# Shaping a minibinder against an Asp23/Gls24 family protein

An exposed patch of aliphatic side chains poses an awkward chemical problem. It offers plenty of carbon to bury but little directional chemistry, and the charges along its edges must be either paired or left in water. The site here was such a patch, largely helical and edged with glutamates and lysines, on an Asp23/Gls24 family envelope stress response protein from Bacillota. The binder was a 70-residue minibinder that presented two helices to it.

Target sequence: MGEDTLNISGLETPLGQLKVTNEVIAILSGIAAMEEDGVYAMSGGITGELAQALGIKNLSKGVKIETDEEGIHVNIYVIVELGVRIPDVAWSIQEKVKKMVEKMTGSKVAEVNIHVQGVNIFKGKENLNENI

Starting design: SKEALEAQEERILEFQRLATERLERFFEKQEKKAKKTGLEKKVRKARKEIRKRLDKPFDKQLKEVRRRLQ

Computed backbone of the complex, before any changes:
């Protein structure tokens, strides 16, 4: 209830603050991470099954949100595809998530930490078409 | 005040609409990918599950605002 809710600072109205739950922020952050090429799945779920479905169900479980005096701290736990340049993927996720969360909440994002917890070694079918 | 509560309800609905739009766009892409692998049904099931989880906090907020408006 109270602890699962963030006040949206910088409200567009003088009438009060809109509260956004950590669950909503976590789901949206997971979506932003999954939209990044090179991310296989959110961690904390079933990696092999996200081929297509079940890792999507864990969008919020792979994201932890904390708030303090410096702002919102977002921790994102992902599995990446084999062969990606991890620093580049992590940087891109950080930028996407920071921009999205700040835009939606009006609050400062103090940091976005990307935790790569594994690598998918099963490339999937679409990568095999590049040999022609 | 009543005006404040009505404005709050409208903001909750607008935020829900934007979040839903982002989620639906994501799942449209995921369903296209799943078509190539035969996993469309599983992705549609996940879409419904995540949509319910996204909607739940908004439903709670709206219920409270509407209760205070009566």
């Amino acid at each position: 209830m109270g602890e699962d809710t963030l006040n949206i600072s910088g409200l567009e109205t003088p009438l009060g603050q809109l509260k956004v739950t950590n669950e909503v922020i976590a789901i949206l952050s997971g979506i932003a991470a999954m939209e990044e090429d090179g991310v296989y799945a959110m961690s904390g779920g079933i990696t092999g099954e996200l081929a297509q479905a079940l890792g999507i169900k864990n969008l919020s479980k792979g994201v932890k949100i904390e708030t303090d005096e410096e702002g919102i701290h977002v921790n994102i736990y992902v599995i990446v595809e084999l062969g990606v340049r991890i620093p580049d993927v992590a940087w891109s996720i950080q930028e996407k998530v920071k921009k999205m969360v700040e835009k939606m909440t009006g609050s400062k994002v103090a940091e976005v930490n990307i935790h790569v917890q594994g690598v998918n070694i099963f490339k999937g079918k679409e990568n095999l078409n590049e040999n022609i | 005040s009543k005006e404040a509560l009505e404005a709050q309800e409208e903001r909750i609905l607008e935020f829900q609409r934007l979040a839903t739009e982002r989620l639906e766009r994501f799942f449209e892409k995921q369903e296209k990918k799943a078509k190539k692998t035969g996993l469309e049904k599983k992705v549609r099931k996940a879409r419904k599950e995540i949509r319910k989880r996204l909607d739940k906090p908004f439903d709670k907020q709206l219920k409270e605002v509407r209760r205070r408006l009566q």

All structures and binding outcomes here were computed, and none came from an experiment. Each round altered the working design, meaning the best one so far, and was judged against it.

## Round 1: R22M+A46I

Carrying R22M+A46I, the binder was predicted to bind better than the starting design. On helix 1, R22 had rested against target L28 and formed a salt bridge with E35. Methionine gave up the bridge but reached target L28, I31, A32 and M100, a nonpolar group well suited to a flexible, uncharged chain. On helix 2, I46 met target I56 and K57, as alanine had. Extra buried carbon at either position could explain the gain, and both changes were carried forward.

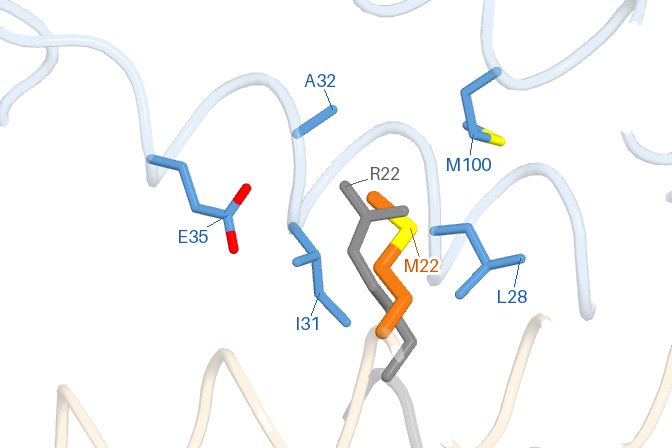
R22M beside target L28, I31, A32, E35 and M100, with the old side chain gray, the new one orange and target residues blue. These views use one predicted model apiece and draw its polar contacts as dashes; only those that persist from model to model count as bonds in the text.

## Round 2: F26Y+L54I

As a result of F26Y+L54I, predicted affinity was lost. Binder F26 had spanned target I31, M34, E35, I56 and L59, whereas tyrosine kept only I31 and M34. On helix 2, I54 added target I27 and L28 to leucine's contact with V24. A hydroxyl may have been unwelcome among the ring's mostly greasy neighbors, but the two changes could not be separated.

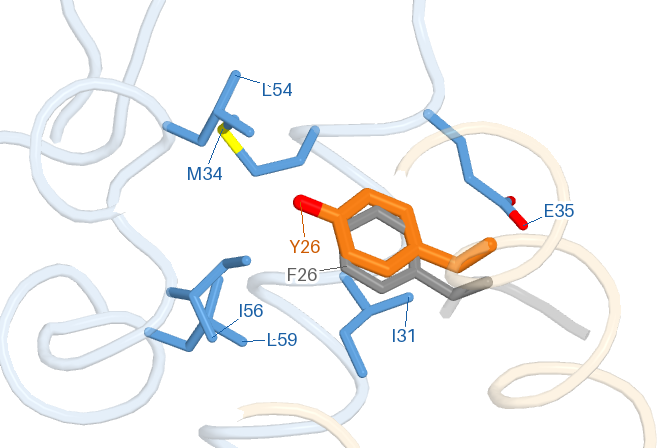
F26Y with target I31, M34, E35, I56 and L59.

## Round 3: R53F

Upon R53F, the complex was predicted to form less readily. Arginine on helix 2 had made a salt bridge to target E23 and a hydrogen bond to S60. Phenylalanine instead lay against target E23, V24, I27 and I56, and the binder shifted, taking its F26 and F27 off target I56. The rigid ring seemed to win its contacts at its neighbors' expense.

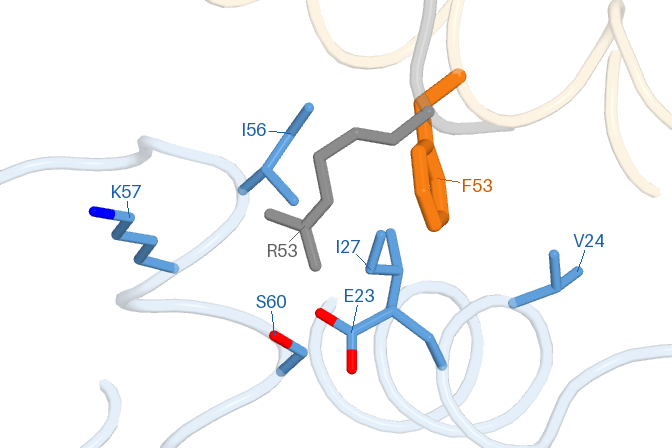
R53F with target E23, V24, I27, I56 and S60.

## Round 4: K36R

For K36R, the computed verdict was neutral. Neither side chain at this helix 1 position held a steady contact with the target, so exchanging one positive charge for another had little to act on. The working design kept its lysine.

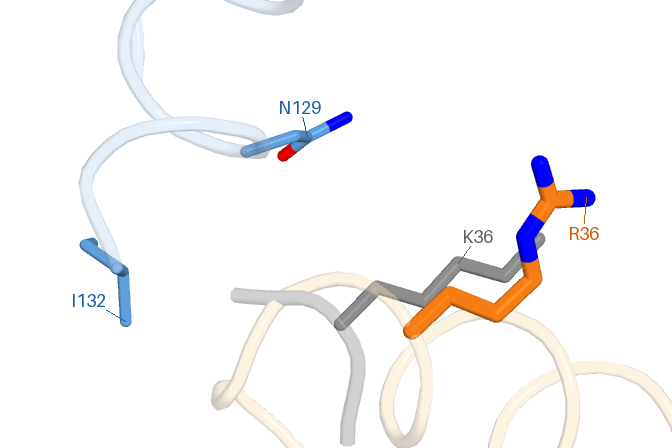
K36R with target N129 and I132.

## Round 5: L23I

One would expect the L23I variant to bind more weakly than the working design. Isoleucine retained leucine's contact with target I31 and added L28, but nearby binder M22 lost target I31 and A32, and binder F26 lost E35. Branching closer to the helix backbone may have disturbed how these neighbors fitted together.

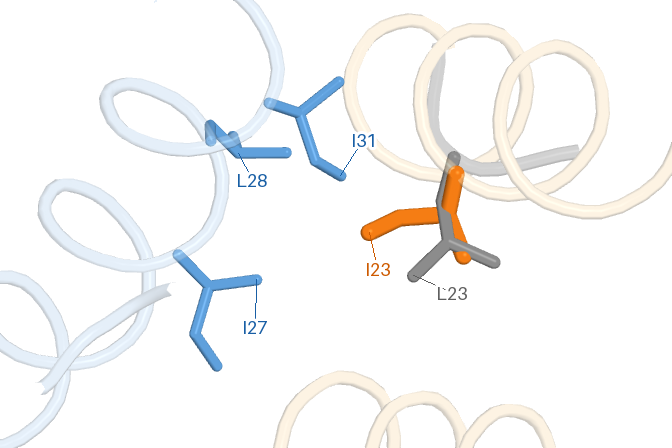
L23I with target I27, L28 and I31.

## Round 6: F15Q

For the binder carrying F15Q, predicted association was on par with the working design. The helix 1 ring had touched target L18, M104 and T105. Glutamine kept L18 and M104 and hydrogen-bonded to the M104 backbone, perhaps offsetting the lost nonpolar surface. An aromatic ring appeared unnecessary here, though the change was not adopted.

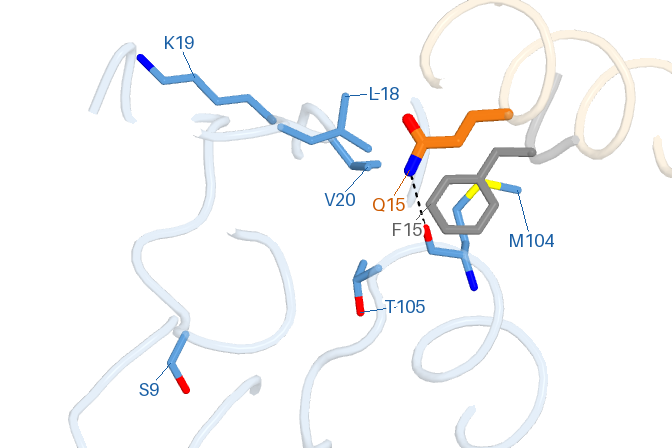
F15Q with target L18, M104 and T105.

## Round 7: M22Q+G38S

With M22Q+G38S, the binder was predicted to bind worse than the working design. Glutamine still reached target L28 and I31 but lost A32 and M100, and binder F26 left target I56. In the binder's loop, S38 only grazed target E49, where glycine had made no lasting contact. A polar amide in methionine's nonpolar niche was the likelier cost, although losing a loop glycine could also have mattered.

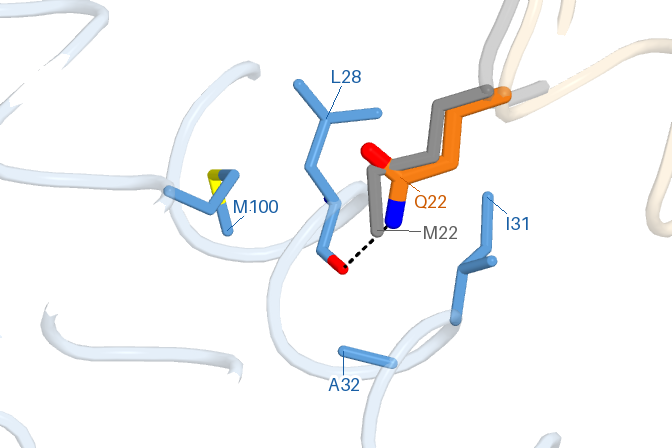
M22Q with target L28, I31, A32 and M100.

## Round 8: F58A

F58A left the predicted affinity neither raised nor lowered. Alanine gave up the helix 2 ring's contact with target V24, and the binder repositioned. Its F15 picked up V24 and its Q8 engaged target G16 and Q17, while A19, M22 and L23 each lost ground on the target helix. These rearrangements may have balanced out, and F58 was retained.

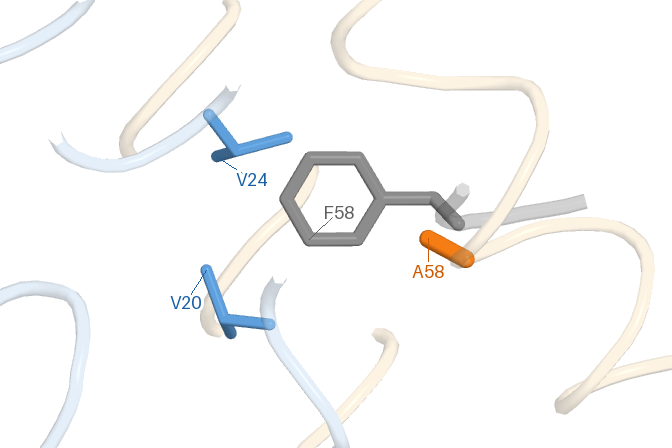
F58A with target V20 and V24.

## Round 9: Q8S+R53V

Upon Q8S+R53V, the modelled complex formed as readily as before. Early in helix 1, serine traded glutamine's glancing contacts with target L15, Q17 and L18 for one with T13. V53 lost arginine's salt bridge and hydrogen bond but settled against target E23 and I27. Unless S8 compensated, those polar bonds were replaceable, which suggested that bulk had been phenylalanine's problem in round 3. Neither change was kept.

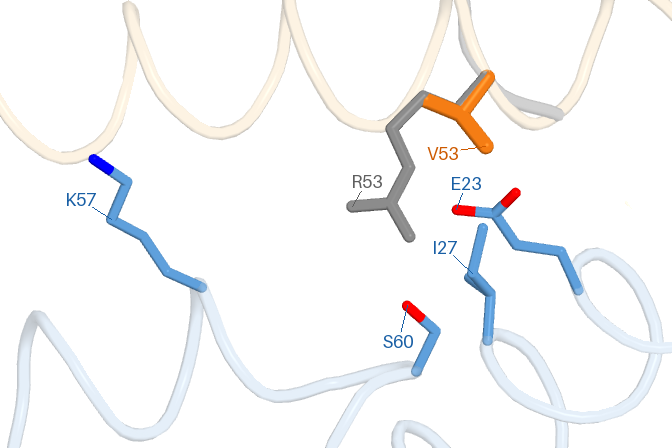
R53V with target E23, I27 and S60.

## Round 10: I46A+L54V

For I46A+L54V, the computed verdict was a loss. Alanine no longer held target I56 and K57, valine touched target I27 instead of V24, and binder F26 came off I56. Shortening both side chains probably left helix 2 underfilled against the target, though this did not isolate the value of I46.

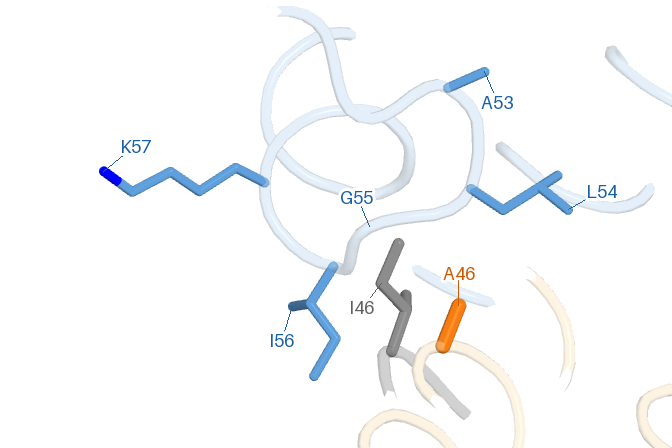
I46A with target I56 and K57.

## Round 11: Q8L+M22A

The Q8L+M22A variant would be expected to bind more weakly than the working design. Leucine firmed up a contact with target L18, but alanine merely brushed target L28 and I31 and fell short of A32 and M100. A methyl group could hardly fill the space methionine had occupied, making position 22 the more plausible source of the loss.

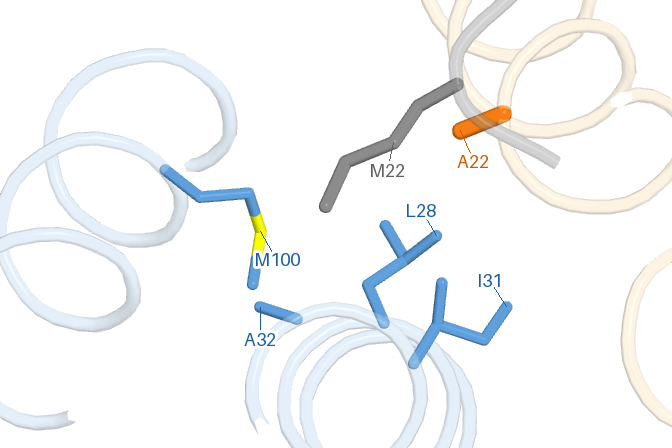
M22A with target L28, I31, A32 and M100.

## Round 12: F15L

For the binder carrying F15L, predicted association was favored over the working design. Leucine kept only target M104, dropping L18 and T105, and binder M22 lost target I31 and A32. The contacts did not explain the gain. A compact aliphatic chain may simply have fitted better than either the ring or glutamine. F15L joined the working design.

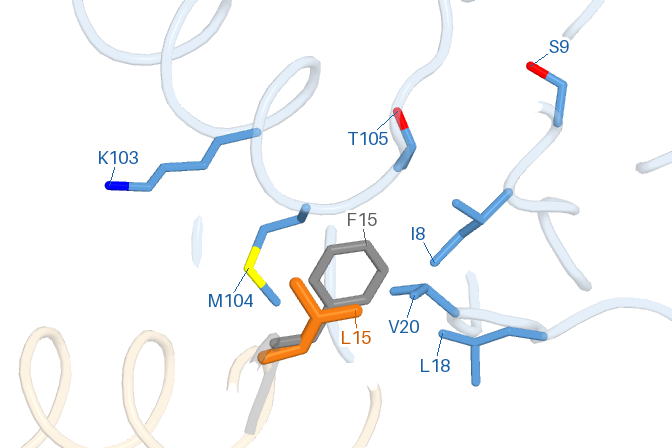
F15L with target L18, M104 and T105.

## Round 13: T37R

Carrying T37R, the binder was predicted to bind like the working design. At the end of helix 1, threonine and arginine alike only skimmed target E49, so the new charge found no salt bridge. Binder I50 gained a contact with target I27, to no evident benefit, and threonine stayed.

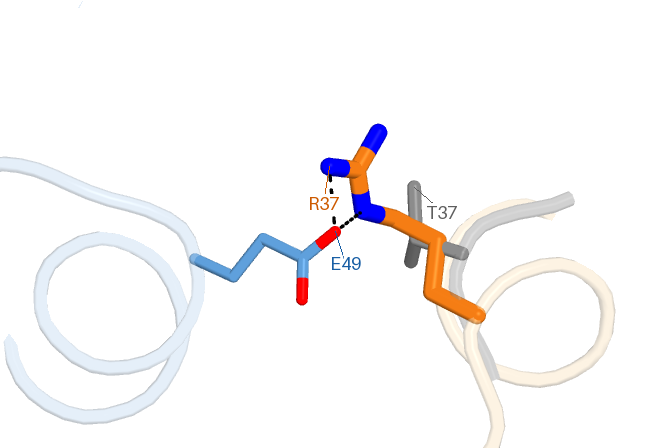
T37R with target E49.

## Round 14: R11Y+F26Y

R11Y+F26Y cost the binder predicted affinity. On helix 1, Y11 lay against target L11 and L18 just as arginine had, and Y26 kept phenylalanine's partners, target I31, M34, E35 and I56. The contacts therefore offered no explanation. Burying a hydroxyl at 26 would fit both this round and round 2, but F26Y was never tested alone.

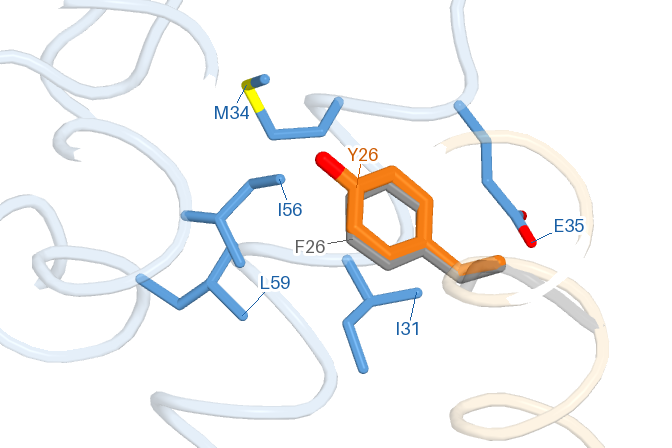
F26Y with target I31, M34, E35 and I56.

## Round 15: Q30M+P57L

With Q30M+P57L, the complex was predicted to form less readily. M30 on helix 1 touched target I56, as glutamine had. L57 on helix 2 added target E23 to proline's contact with V24, while binder R53 lost its hydrogen bond to S60. Leucine may have crowded the acidic edge of the site, or removing proline may have altered the helix, but Q30M could not be excluded.

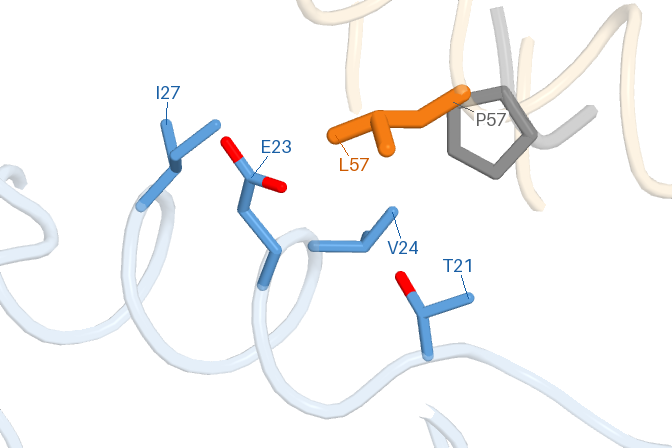
P57L with target E23 and V24.

## Round 16: R11E

The computed verdict on R11E was neutral. Glutamate abandoned arginine's contacts with target L11 and L18, while binder F26 regained target L59. Tolerance of a charge reversal suggested that position 11 was peripheral. The working design kept arginine.

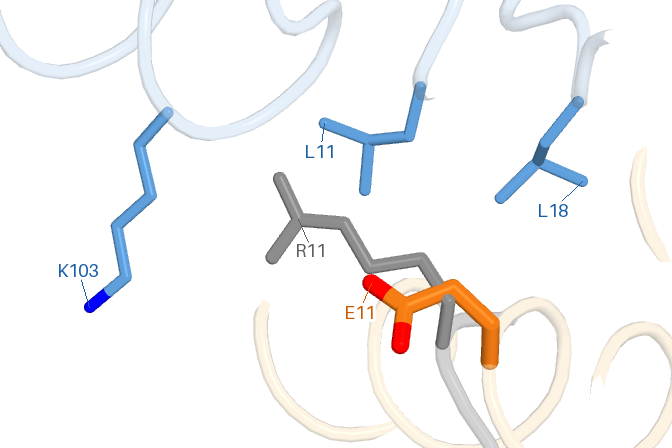
R11E with target L11, L18 and K103.

## Round 17: R11E+T37R

One would expect the R11E+T37R variant to bind as tightly as the working design. E11 only brushed target L18, and R37 made glancing contacts with target E49, Q52 and E126. Neither charge found a firm partner, consistent with their separate results, and neither was adopted.

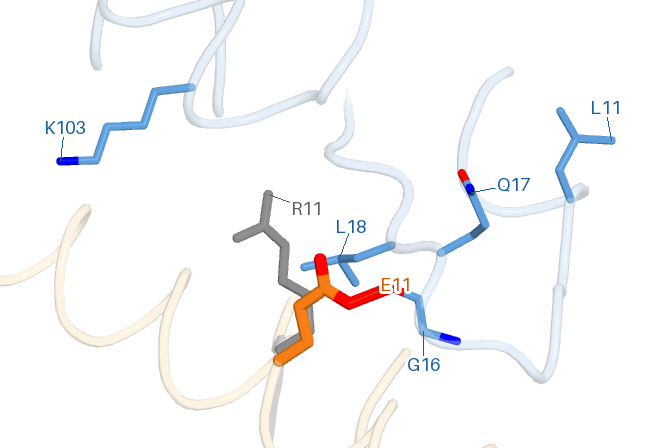
R11E with target L11, L18 and K103.

## Round 18: L15F+R53Y

For the binder carrying L15F+R53Y, predicted association was disfavored relative to the working design. F15 spread from target M104 onto V20, V24, I25 and L28. Y53 replaced arginine's polar bonds with a hydrogen bond to target E23 and also contacted I27 and I56. As in round 3, the binder shifted and its F26 and F27 lost target I56. Both changes probably hurt, since earlier single changes had counted against phenylalanine at each position.

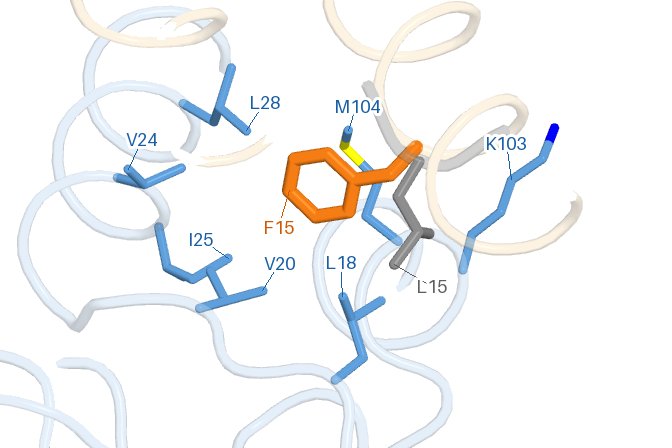
L15F with target V20, V24, I25, L28 and M104.

## Round 19: M22R+Q61L

Bearing M22R+Q61L, the binder was predicted to bind worse than the working design. Arginine recovered the salt bridge to target E35 but surrendered methionine's contacts with L28 and M100. On helix 2, leucine could not make Q61's hydrogen bond to the target K19 backbone and only grazed L18 and K19. Either loss could have been responsible.

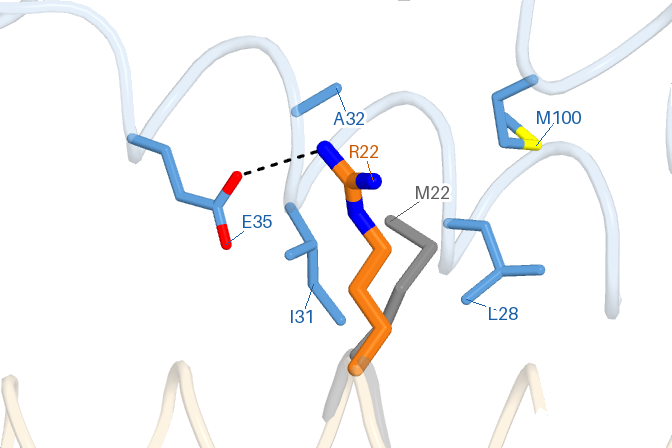
M22R with target L28, E35 and M100.

## The final design

The best design came from round 12 and carried F15L+R22M+A46I. It was predicted to bind better than the starting design, with a confidently modelled interface.

Final sequence: SKEALEAQEERILELQRLATEMLERFFEKQEKKAKKTGLEKKVRKIRKEIRKRLDKPFDKQLKEVRRRLQ

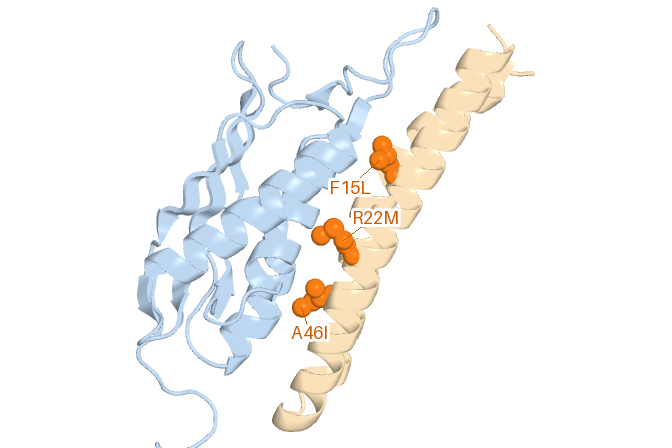
The whole final complex, with the target pale blue, the binder pale orange and side chains that differ from the start as orange spheres.

## What this target wants

The predictions favored a continuous nonpolar face on helix 1: leucine at 15 against target M104, methionine at 22 between target L28 and M100, leucine at 23 on target I31, and phenylalanine at 26 across target I31, M34 and I56. On helix 2, they favored designs with I46 against target I56 and K57, and L54 and P57 on target V24. Binder R53 and Q61 supplied polar contacts at the edges, although valine appeared tolerable at 53. Apart from 15, 23 and 53, these preferences rested on paired changes and were less certain.

The predictions argued against isoleucine at 23 and aromatic rings at 53 and, more tentatively, against tyrosine at 26 or a short, polar or charged residue at 22. Changing charged or polar residues at 11, 36 and 37 brought no predicted benefit. Overall, the models favored hydrophobic side chains sized to fit alongside their neighbors over those that simply touched more of the target.